The target is a DUF3237 domain-containing protein from Companilactobacillus paralimentarius, possibly just one domain of it. Its site is made mostly of β-strands, with a few adjoining loops. The starting design, a 69-residue minibinder, meets it mainly with its first helix and a strand near its C-terminus.

Target sequence: MLGNPIRIGNTKKGYFKIIPIDGGYFTGEISGKVLKFGGDFNYKFDDKYSSADASYVLQTENNQENIFIRNSGNIEKGRIGICHPEFIVNDEGYYGNLANRTFISKIIPDSKNKFGNIIIKIYEIL

Starting binder sequence: MTFKEEVIEVGMMRYQFYMDNPGEYEKHPEKAISAYELTKDIKENGSEEALMRLAGMFKTALPLESFNN

The predicted pose of the binder on its target:
């Protein structure tokens, strides 16, 4: 769930805004919730190019382990938005091995995600 | 999206990841080359062997539901 954008406005790099992350869910190999913390630090450079730099916390359902994720990438209009999620985890936690694994992600366009919903599909590359 | 279409897309995403991240490419250049060649073989020749090999090089992990305004 995204909050209302905090608009900084035009900067020398482009238009900058922060889109708060107000929660969400994740499923797959691990499942749980997105904590009500973090945001997408977003630049729009021009009509075609922008960047996403989202930082947020996942909390696992099975043991309430907190996992920090930074998911960043450059977005070109009309192309698949490819991002590189990086995980920061407790080395000795149940999910400590996430830090040694490599992931890529895509941002699925909102045509099916009305009212501000975004789906991010993450793949581990082996 | 079909399974084949998704596998091809992930192959292209993987190749682009290595081109955008030379440090990762330098660690495993063979993986970047394999992703490119397998994707090409699937697209050009319809190779079922290449499809299954490329599909085995990744896992679907975490869908995240988020929002925009």
């Amino acid at each position: 769930m995204l909050g209302n954008p905090i608009r900084i406005g035009n900067t020398k790099k482009g238009y900058f805004k922060i889109i708060p992350i107000d929660g969400g869910y994740f499923t797959g190999e691990i499942s749980g919730k997105v904590l009500k913390f973090g945001g997408d630090f977003n630049y729009k450079f021009d009509d075609k190019y922008s960047s996403a730099d989202a930082s947020y916390v996942l909390q696992t359902e099975n043991n309430q382990e907190n996992i920090f994720i930074r998911n960043s990438g450059n977005i070109e209009k009309g192309r698949i938005g490819i991002c590189h999620p990086e995980f920061i985890v407790n080395d000795e936690g149940y999910y400590g091995n996430l830090a040694n694994r490599t992931f890529i992600s895509k941002i699925i366009p909102d045509s099916k995600n009305k009212f501000g919903n975004i789906i991010i599909k993450i793949y581990e590359i082996l | 999206m079909t399974f084949k279409e998704e596998v091809i897309e992930v192959g292209m995403m993987r190749y682009q990841f290595y081109m955008d991240n030379p440090g990762e490419y330098e660690k495993h250049p063979e993986k970047a080359i394999s992703a490119y060649e397998l994707t090409k073989d699937i697209k050009e020749n319809g190779s079922e062997e290449a499809l299954m090999r490329l599909a085995g090089m990744f896992k679907t992990a975490l869908p995240l539901e988020s929002f925009n305004n």

All structures and binding changes described here are computational predictions, not experimental observations. Every edit is made in the binder.

## Variant 1: K59Y and N68T

Binder Lys59 forms a salt bridge and a backbone hydrogen bond with target Glu124, near the like-charged target Arg101. Binder Asn68 grazes target Gly116 and Asn117. Computed binding goes down sharply, and the variant cannot be placed reliably. Losing the salt bridge may contribute, but the threonine's role is unknown.

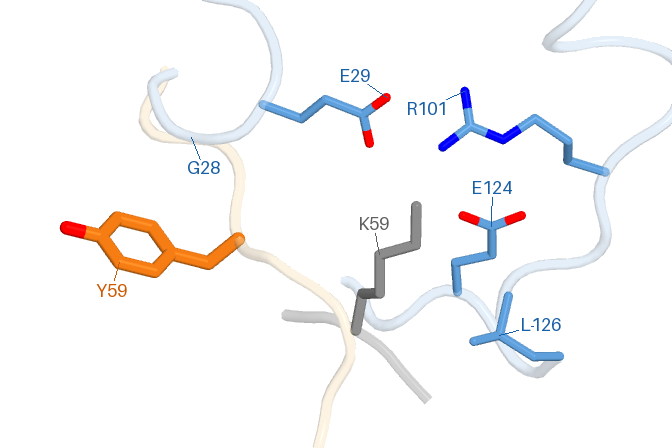
K59Y laid onto the earlier design's pose near target Arg101 and Glu124, with the old side chain gray, the new one orange and target residues blue. In every panel, a dashed line is a polar contact in that particular model; the text goes by what most predictions agree on, which may be fewer bonds.

## Variant 2: Q16R and K59H

Binder Gln16 rests against target Ile82, and binder Lys59 pairs with target Glu124. Predicted affinity is lower, and the binding geometry is uncertain. A shorter, mostly neutral histidine may replace lysine poorly, or arginine's charge may not suit the nonpolar isoleucine.

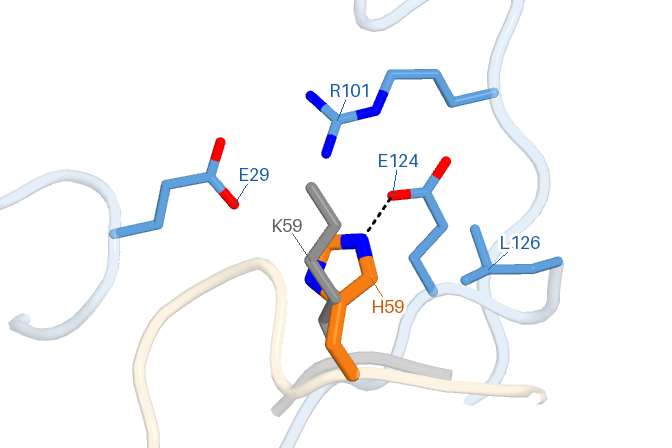
K59H with target Glu29, Arg101, Glu124 and Leu126.

## Variant 3: L64D and E65D

Binder Leu64 nestles against target Phe26, Tyr56 and Ile120, while binder Glu65 only brushes target Tyr25 and Ile118. The variant is a poorer predicted binder, with no dependable pose. L64D is the likelier cause, since burying a carboxylate among nonpolar groups costs it its surrounding water.

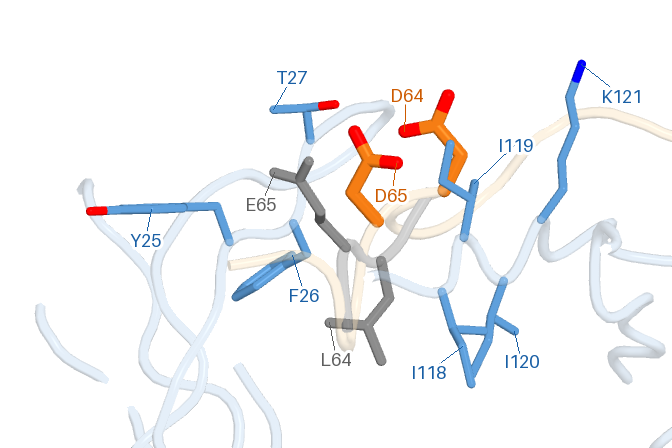
L64D and E65D laid onto the earlier design's pose, near target Tyr25, Phe26 and Ile120.

## Variant 4: P63I and N68S

Binder Pro63 lies against target Thr27 and Gly28, with a backbone hydrogen bond to the threonine. Binder Asn68 makes little contact. Computed binding goes up greatly, and both edits are carried forward in the new best design so far.

Ile63 keeps the hydrogen bond and touches target Lys121, while Ser68 bonds through its backbone to target Gly116. Binder Thr60 and Phe67 gain contact with target Lys121 and Tyr25, respectively, though binder Phe67 leaves target Met1 and binder Leu64 stops packing against target Ile120. Isoleucine favors strands and has the backbone NH that proline lacks, so it may steady the pairing, but the serine could share the credit.

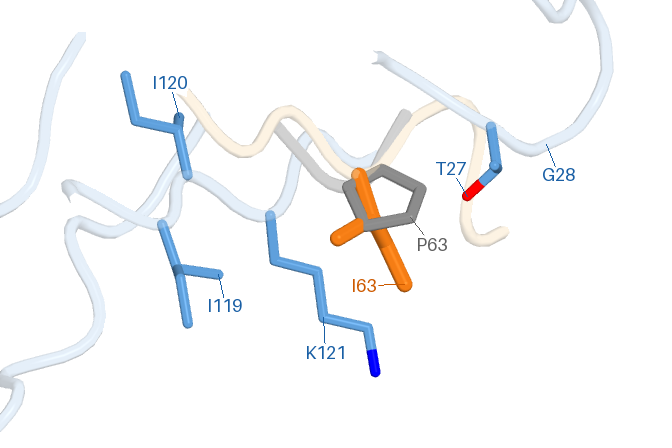
P63I with target Thr27, Gly28 and Lys121.

## Variant 5: K31F and F67H

Binder Lys31 leans on target Leu126. Binder Phe67 covers target Gly23, Gly24, Tyr25 and Asn117, and its backbone bonds to target Asp22 and Gly23. The pair is predicted to weaken binding greatly.

Phe31 finds no lasting contact, and binder Phe17 loses target Ile125. His67 keeps the backbone bonds but trades its packing for a hydrogen bond to target Asn117. Binder Lys59 now reaches target Leu126, yet the lost packing at either site may outweigh this.

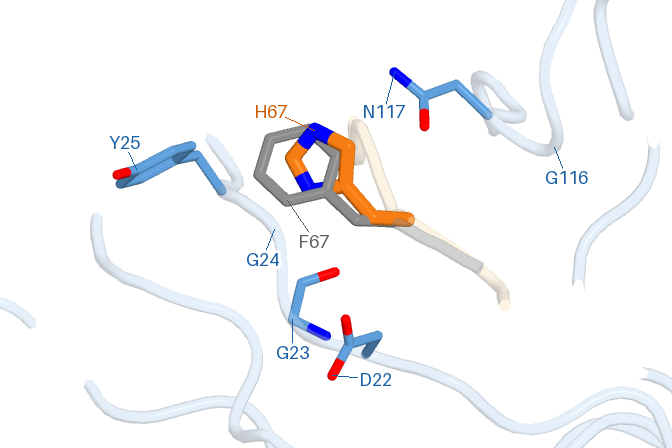
F67H with target Gly23, Gly24, Tyr25 and Asn117.

## Variant 6: E6Y and S66Q

Binder Glu6 makes a salt bridge with target Lys121 and a hydrogen bond to target Tyr123. Binder Ser66 touches target Tyr56 and pairs its backbone with target Ile118. Predicted affinity is much lower, and no trustworthy pose emerges. Tyrosine cannot keep the salt bridge, and glutamine may be too long and polar for the serine's niche.

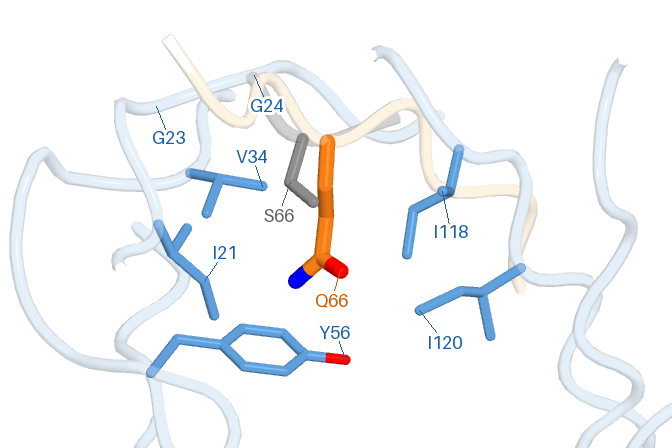
S66Q with target Ile21, Tyr56, Ile118 and Ile120.

## Variant 7: F58L and I63A

Binder Phe58 lies against target Tyr123, and binder Ile63 touches target Lys121. These edits are expected to hurt badly, leaving the binder's position unresolved. Leucine removes an aromatic contact, and alanine favors strands less than isoleucine does, so either could loosen this segment.

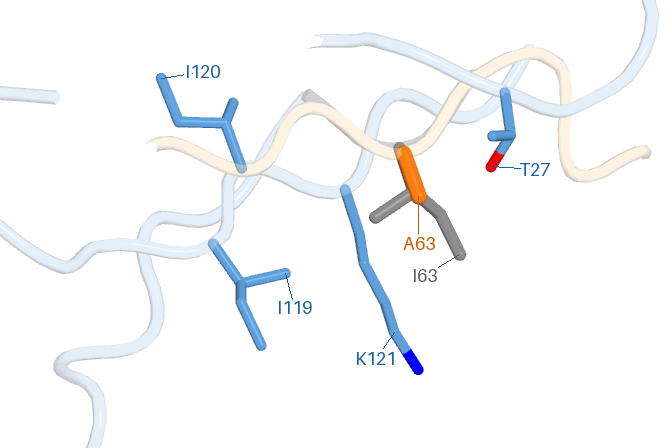
I63A with target Thr27, Ile119 and Lys121.

## Variant 8: E9I and K59R

Binder Glu9 touches target Ile80 and forms a salt bridge with target Lys106, as binder Lys59 does with target Glu124. Computed binding goes down. Arg59 reproduces the lysine's contacts, whereas Ile9 keeps only target Ile80. This points to the lost pairing with target Lys106, although the arginine may have a cost of its own.

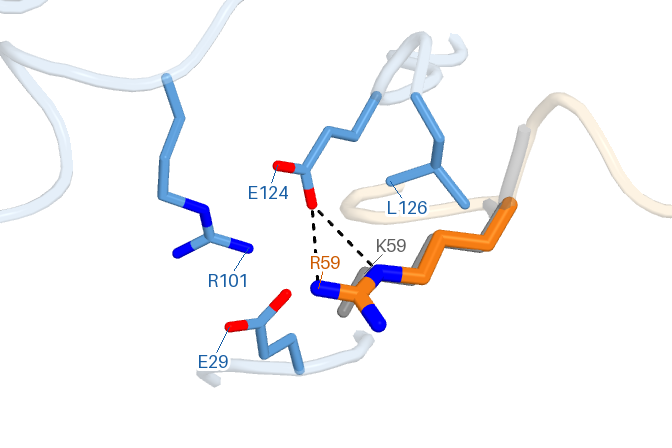
K59R with target Glu29, Arg101 and Glu124.

## Variant 9: A61N and E65P

Binder Ala61 fits against target Phe103 and Ile122, with backbone bonds to target Glu29 and Ile122. Binder Glu65 now hydrogen-bonds to target Tyr25 and Asn117 and touches target Ile119. The result is a far poorer predicted binder.

Both new residues merely skim the target, their backbone bonds gone, and binder Thr60 loses target Lys121. Asparagine probably suits the alanine's nonpolar niche badly, and proline cannot donate a backbone hydrogen bond.

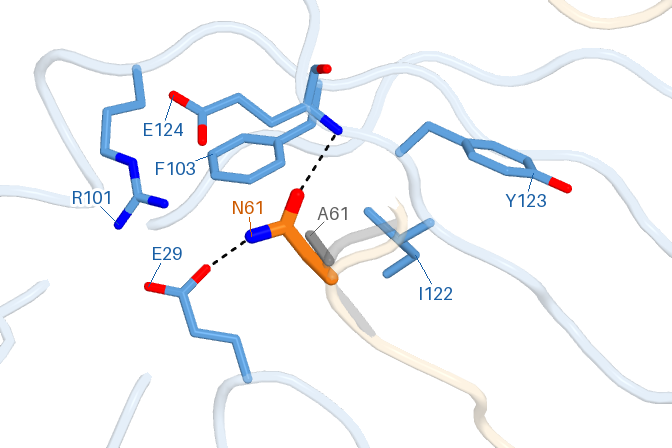
A61N with target Glu29, Phe103 and Ile122.

## Variant 10: K31I and E65H

Binder Lys31 contacts target Leu126, and binder Glu65 lies along target Tyr25, Asn117 and Ile119. Together the edits are predicted to weaken binding.

His65 retains target Tyr25 and Ile119 but not Asn117, and Ile31 has no steady partner. Despite a few gains elsewhere, binder Phe17 loses target Thr102 and Ile125, and binder Leu64 loses target Ile122. Phe17 also slipped in the variant with K31F, suggesting that Lys31 helps seat this region.

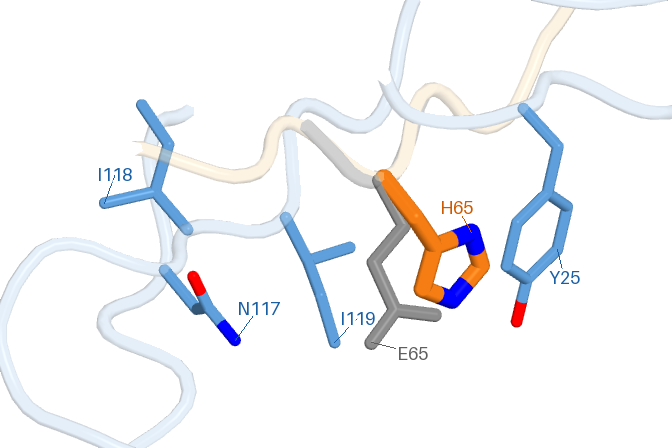
E65H with target Tyr25, Asn117 and Ile119.

## Variant 11: K59N and F67L

Binder Lys59 pairs with target Glu124, and binder Phe67 spans target Gly23 to Tyr25. Predicted affinity is lower. Asn59 keeps the backbone bond but not the salt bridge, while Leu67 touches only target Tyr25 and loses its backbone bonds. New contacts elsewhere apparently fail to compensate.

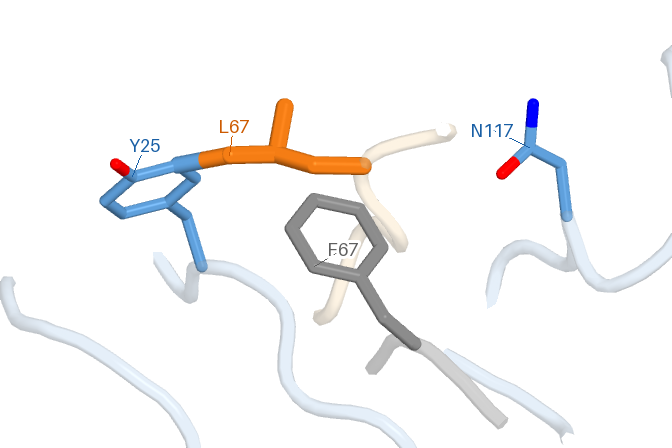
F67L with target Tyr25 and Asn117, the old binder laid onto the new pose.

## Variant 12: A61K and F67Y

Binder Ala61 sits against target Phe103 and Ile122, and binder Phe67 lies over target Gly23 and Gly24. Computed binding goes down steeply, with no credible placement. A long, charged lysine in the alanine's nonpolar niche seems the greater disturbance, though tyrosine's hydroxyl may also matter.

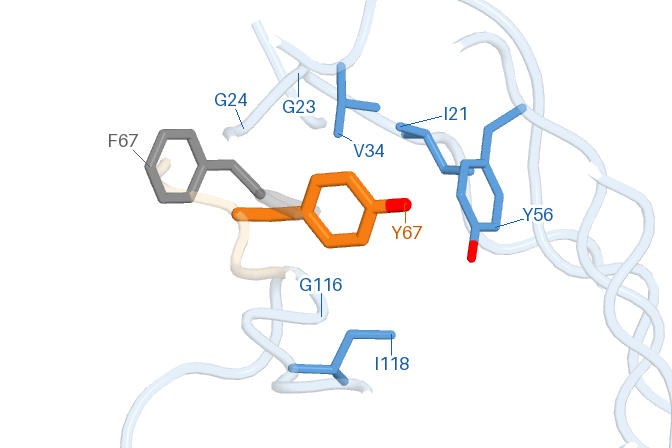
F67Y with target Ile21, Gly23, Gly24 and Tyr56.

## Variant 13: L62F and E65D

Binder Leu62 tucks among target Phe26, Ile30, Phe87 and Ile122, and binder Glu65 bonds to target Tyr25 and Asn117. Predicted affinity is essentially unchanged, and neither edit is kept.

Phe62 loses target Phe26 but reaches target Glu29, Leu98 and Phe103. Asp65 holds target Tyr25, loses Asn117 and Ile119, and sits near the like-charged target Asp110. The pocket seems to have room for a ring, though a gain and a loss could be cancelling.

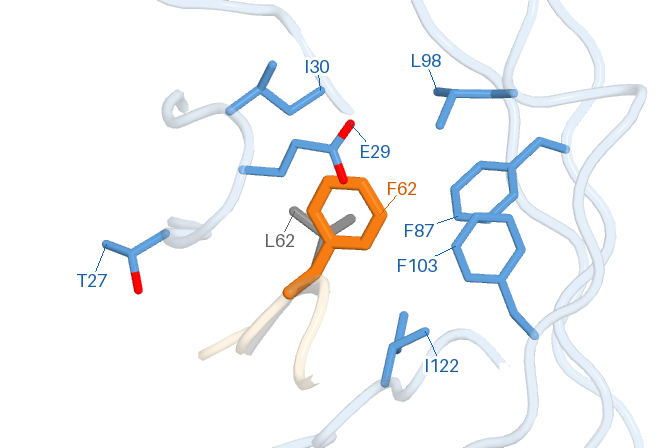
L62F with target Ile30, Phe87, Leu98, Phe103 and Ile122.

## Variant 14: F17W and L62E

Binder Phe17 rests among target His84, Thr102, Ile104 and Ile125, while binder Leu62 fills the hydrophobic pocket by target Phe87. This pair is expected to hurt severely, and the complex has no reliable arrangement. Glutamate would bury a charge in that pocket, and tryptophan may crowd the helix contact.

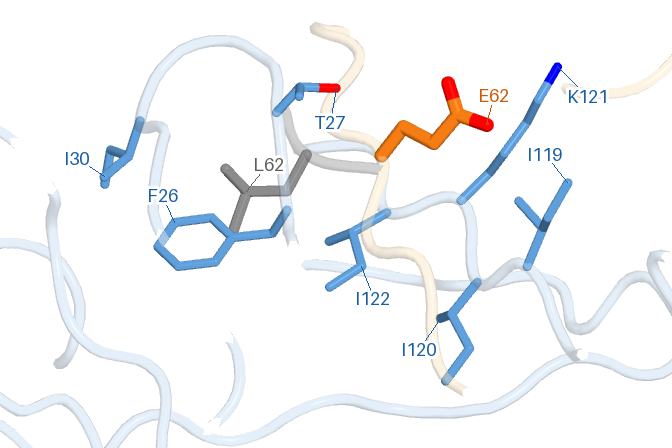
L62E with target Phe26, Ile30 and Ile122.

## Variant 15: E65W and F67H

Binder Glu65 and Phe67 both touch target Tyr25 and Asn117. Computed binding stays about level, and the edits are not carried forward.

Trp65 lies across target Tyr25, Thr27 and Ile119, His67 touches target Gly23, and both keep their backbone bonds. Binder Leu64 gains target Leu58. Tryptophan may offset the histidine's reduced packing, or K31F may have caused most of the drop in variant 5.

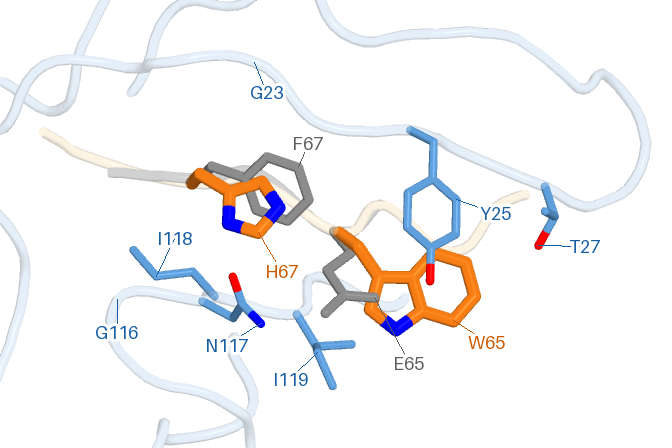
F67H and E65W with target Gly23, Tyr25, Thr27 and Ile119.

## Variant 16: E65K and S66P

Binder Glu65 runs along target Tyr25, Asn117 and Ile119. Binder Ser66 touches target Tyr56 and has a backbone bond to target Ile118. Predicted affinity is higher, and both edits enter the best design so far.

Lys65 keeps target Tyr25 and Ile119. Pro66 gives up the backbone bond but nests against target Ile21, Tyr56 and Ile120. Binder Leu64 regains target Ile120 while losing Ile122, and binder Ser68 bonds to the backbone of target Pro20. Binder Ile63 and Phe67 lose target Lys121 and Tyr25, respectively. Proline's compact nonpolar ring plausibly fills the niche better than serine, but its effect cannot be separated from the lysine's.

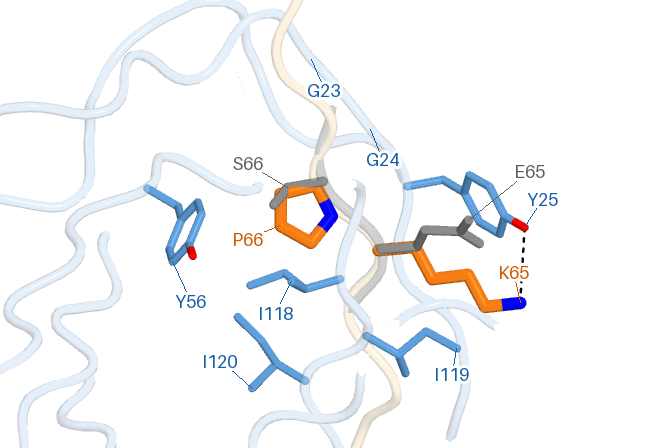
S66P and E65K with target Tyr25, Tyr56, Ile119 and Ile120.

## The final design

Variant 16 is the best overall. Carrying P63I, E65K, S66P and N68S, it is a far better predicted binder than the start, with a confidently modelled interface.

Final binder sequence: MTFKEEVIEVGMMRYQFYMDNPGEYEKHPEKAISAYELTKDIKENGSEEALMRLAGMFKTALILKPFSN

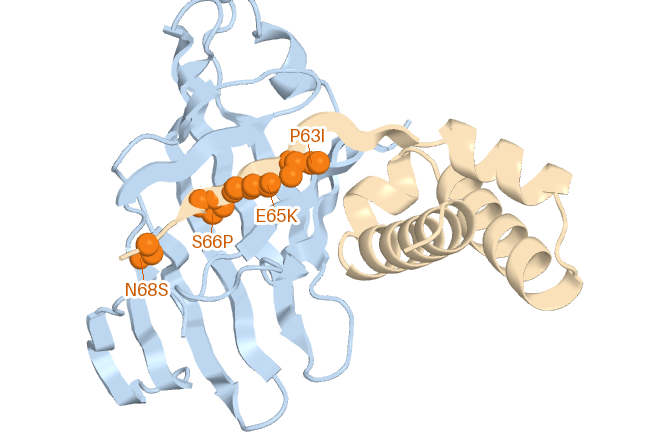
The final complex, with the target pale blue, the binder pale orange and the side chains that differ from the start as orange spheres.

## What this target wants

Because edits came in pairs, preferences at single positions are inferences. The predictions favor a binder strand that pairs with target backbone on both sides, along Asp22 to Glu29 and Ile120 to Leu126. Its side chains facing the nonpolar groove should match it: alanine at 61, leucine or phenylalanine at 62, leucine at 64 and compact proline at 66. Strand-forming isoleucine is favored at 63, alongside serine at 68. Position 65 accepts varied side chains that preserve its backbone bond to target Tyr25, and phenylalanine is the safest choice at 67.

Elsewhere, the modelled interface rests on binder Met13 and Phe17 covering the surface around target Ile104, with binder Phe58 against target Tyr123 and binder Lys31 against target Leu126. The predictions also favor keeping the salt bridges from binder Glu6, Glu9 and Lys59 to target Lys121, Lys106 and Glu124. They argue against charged or polar groups at binder positions 61, 62 and 64, and against proline at 63 or 65, where the strand appears to need a regular backbone.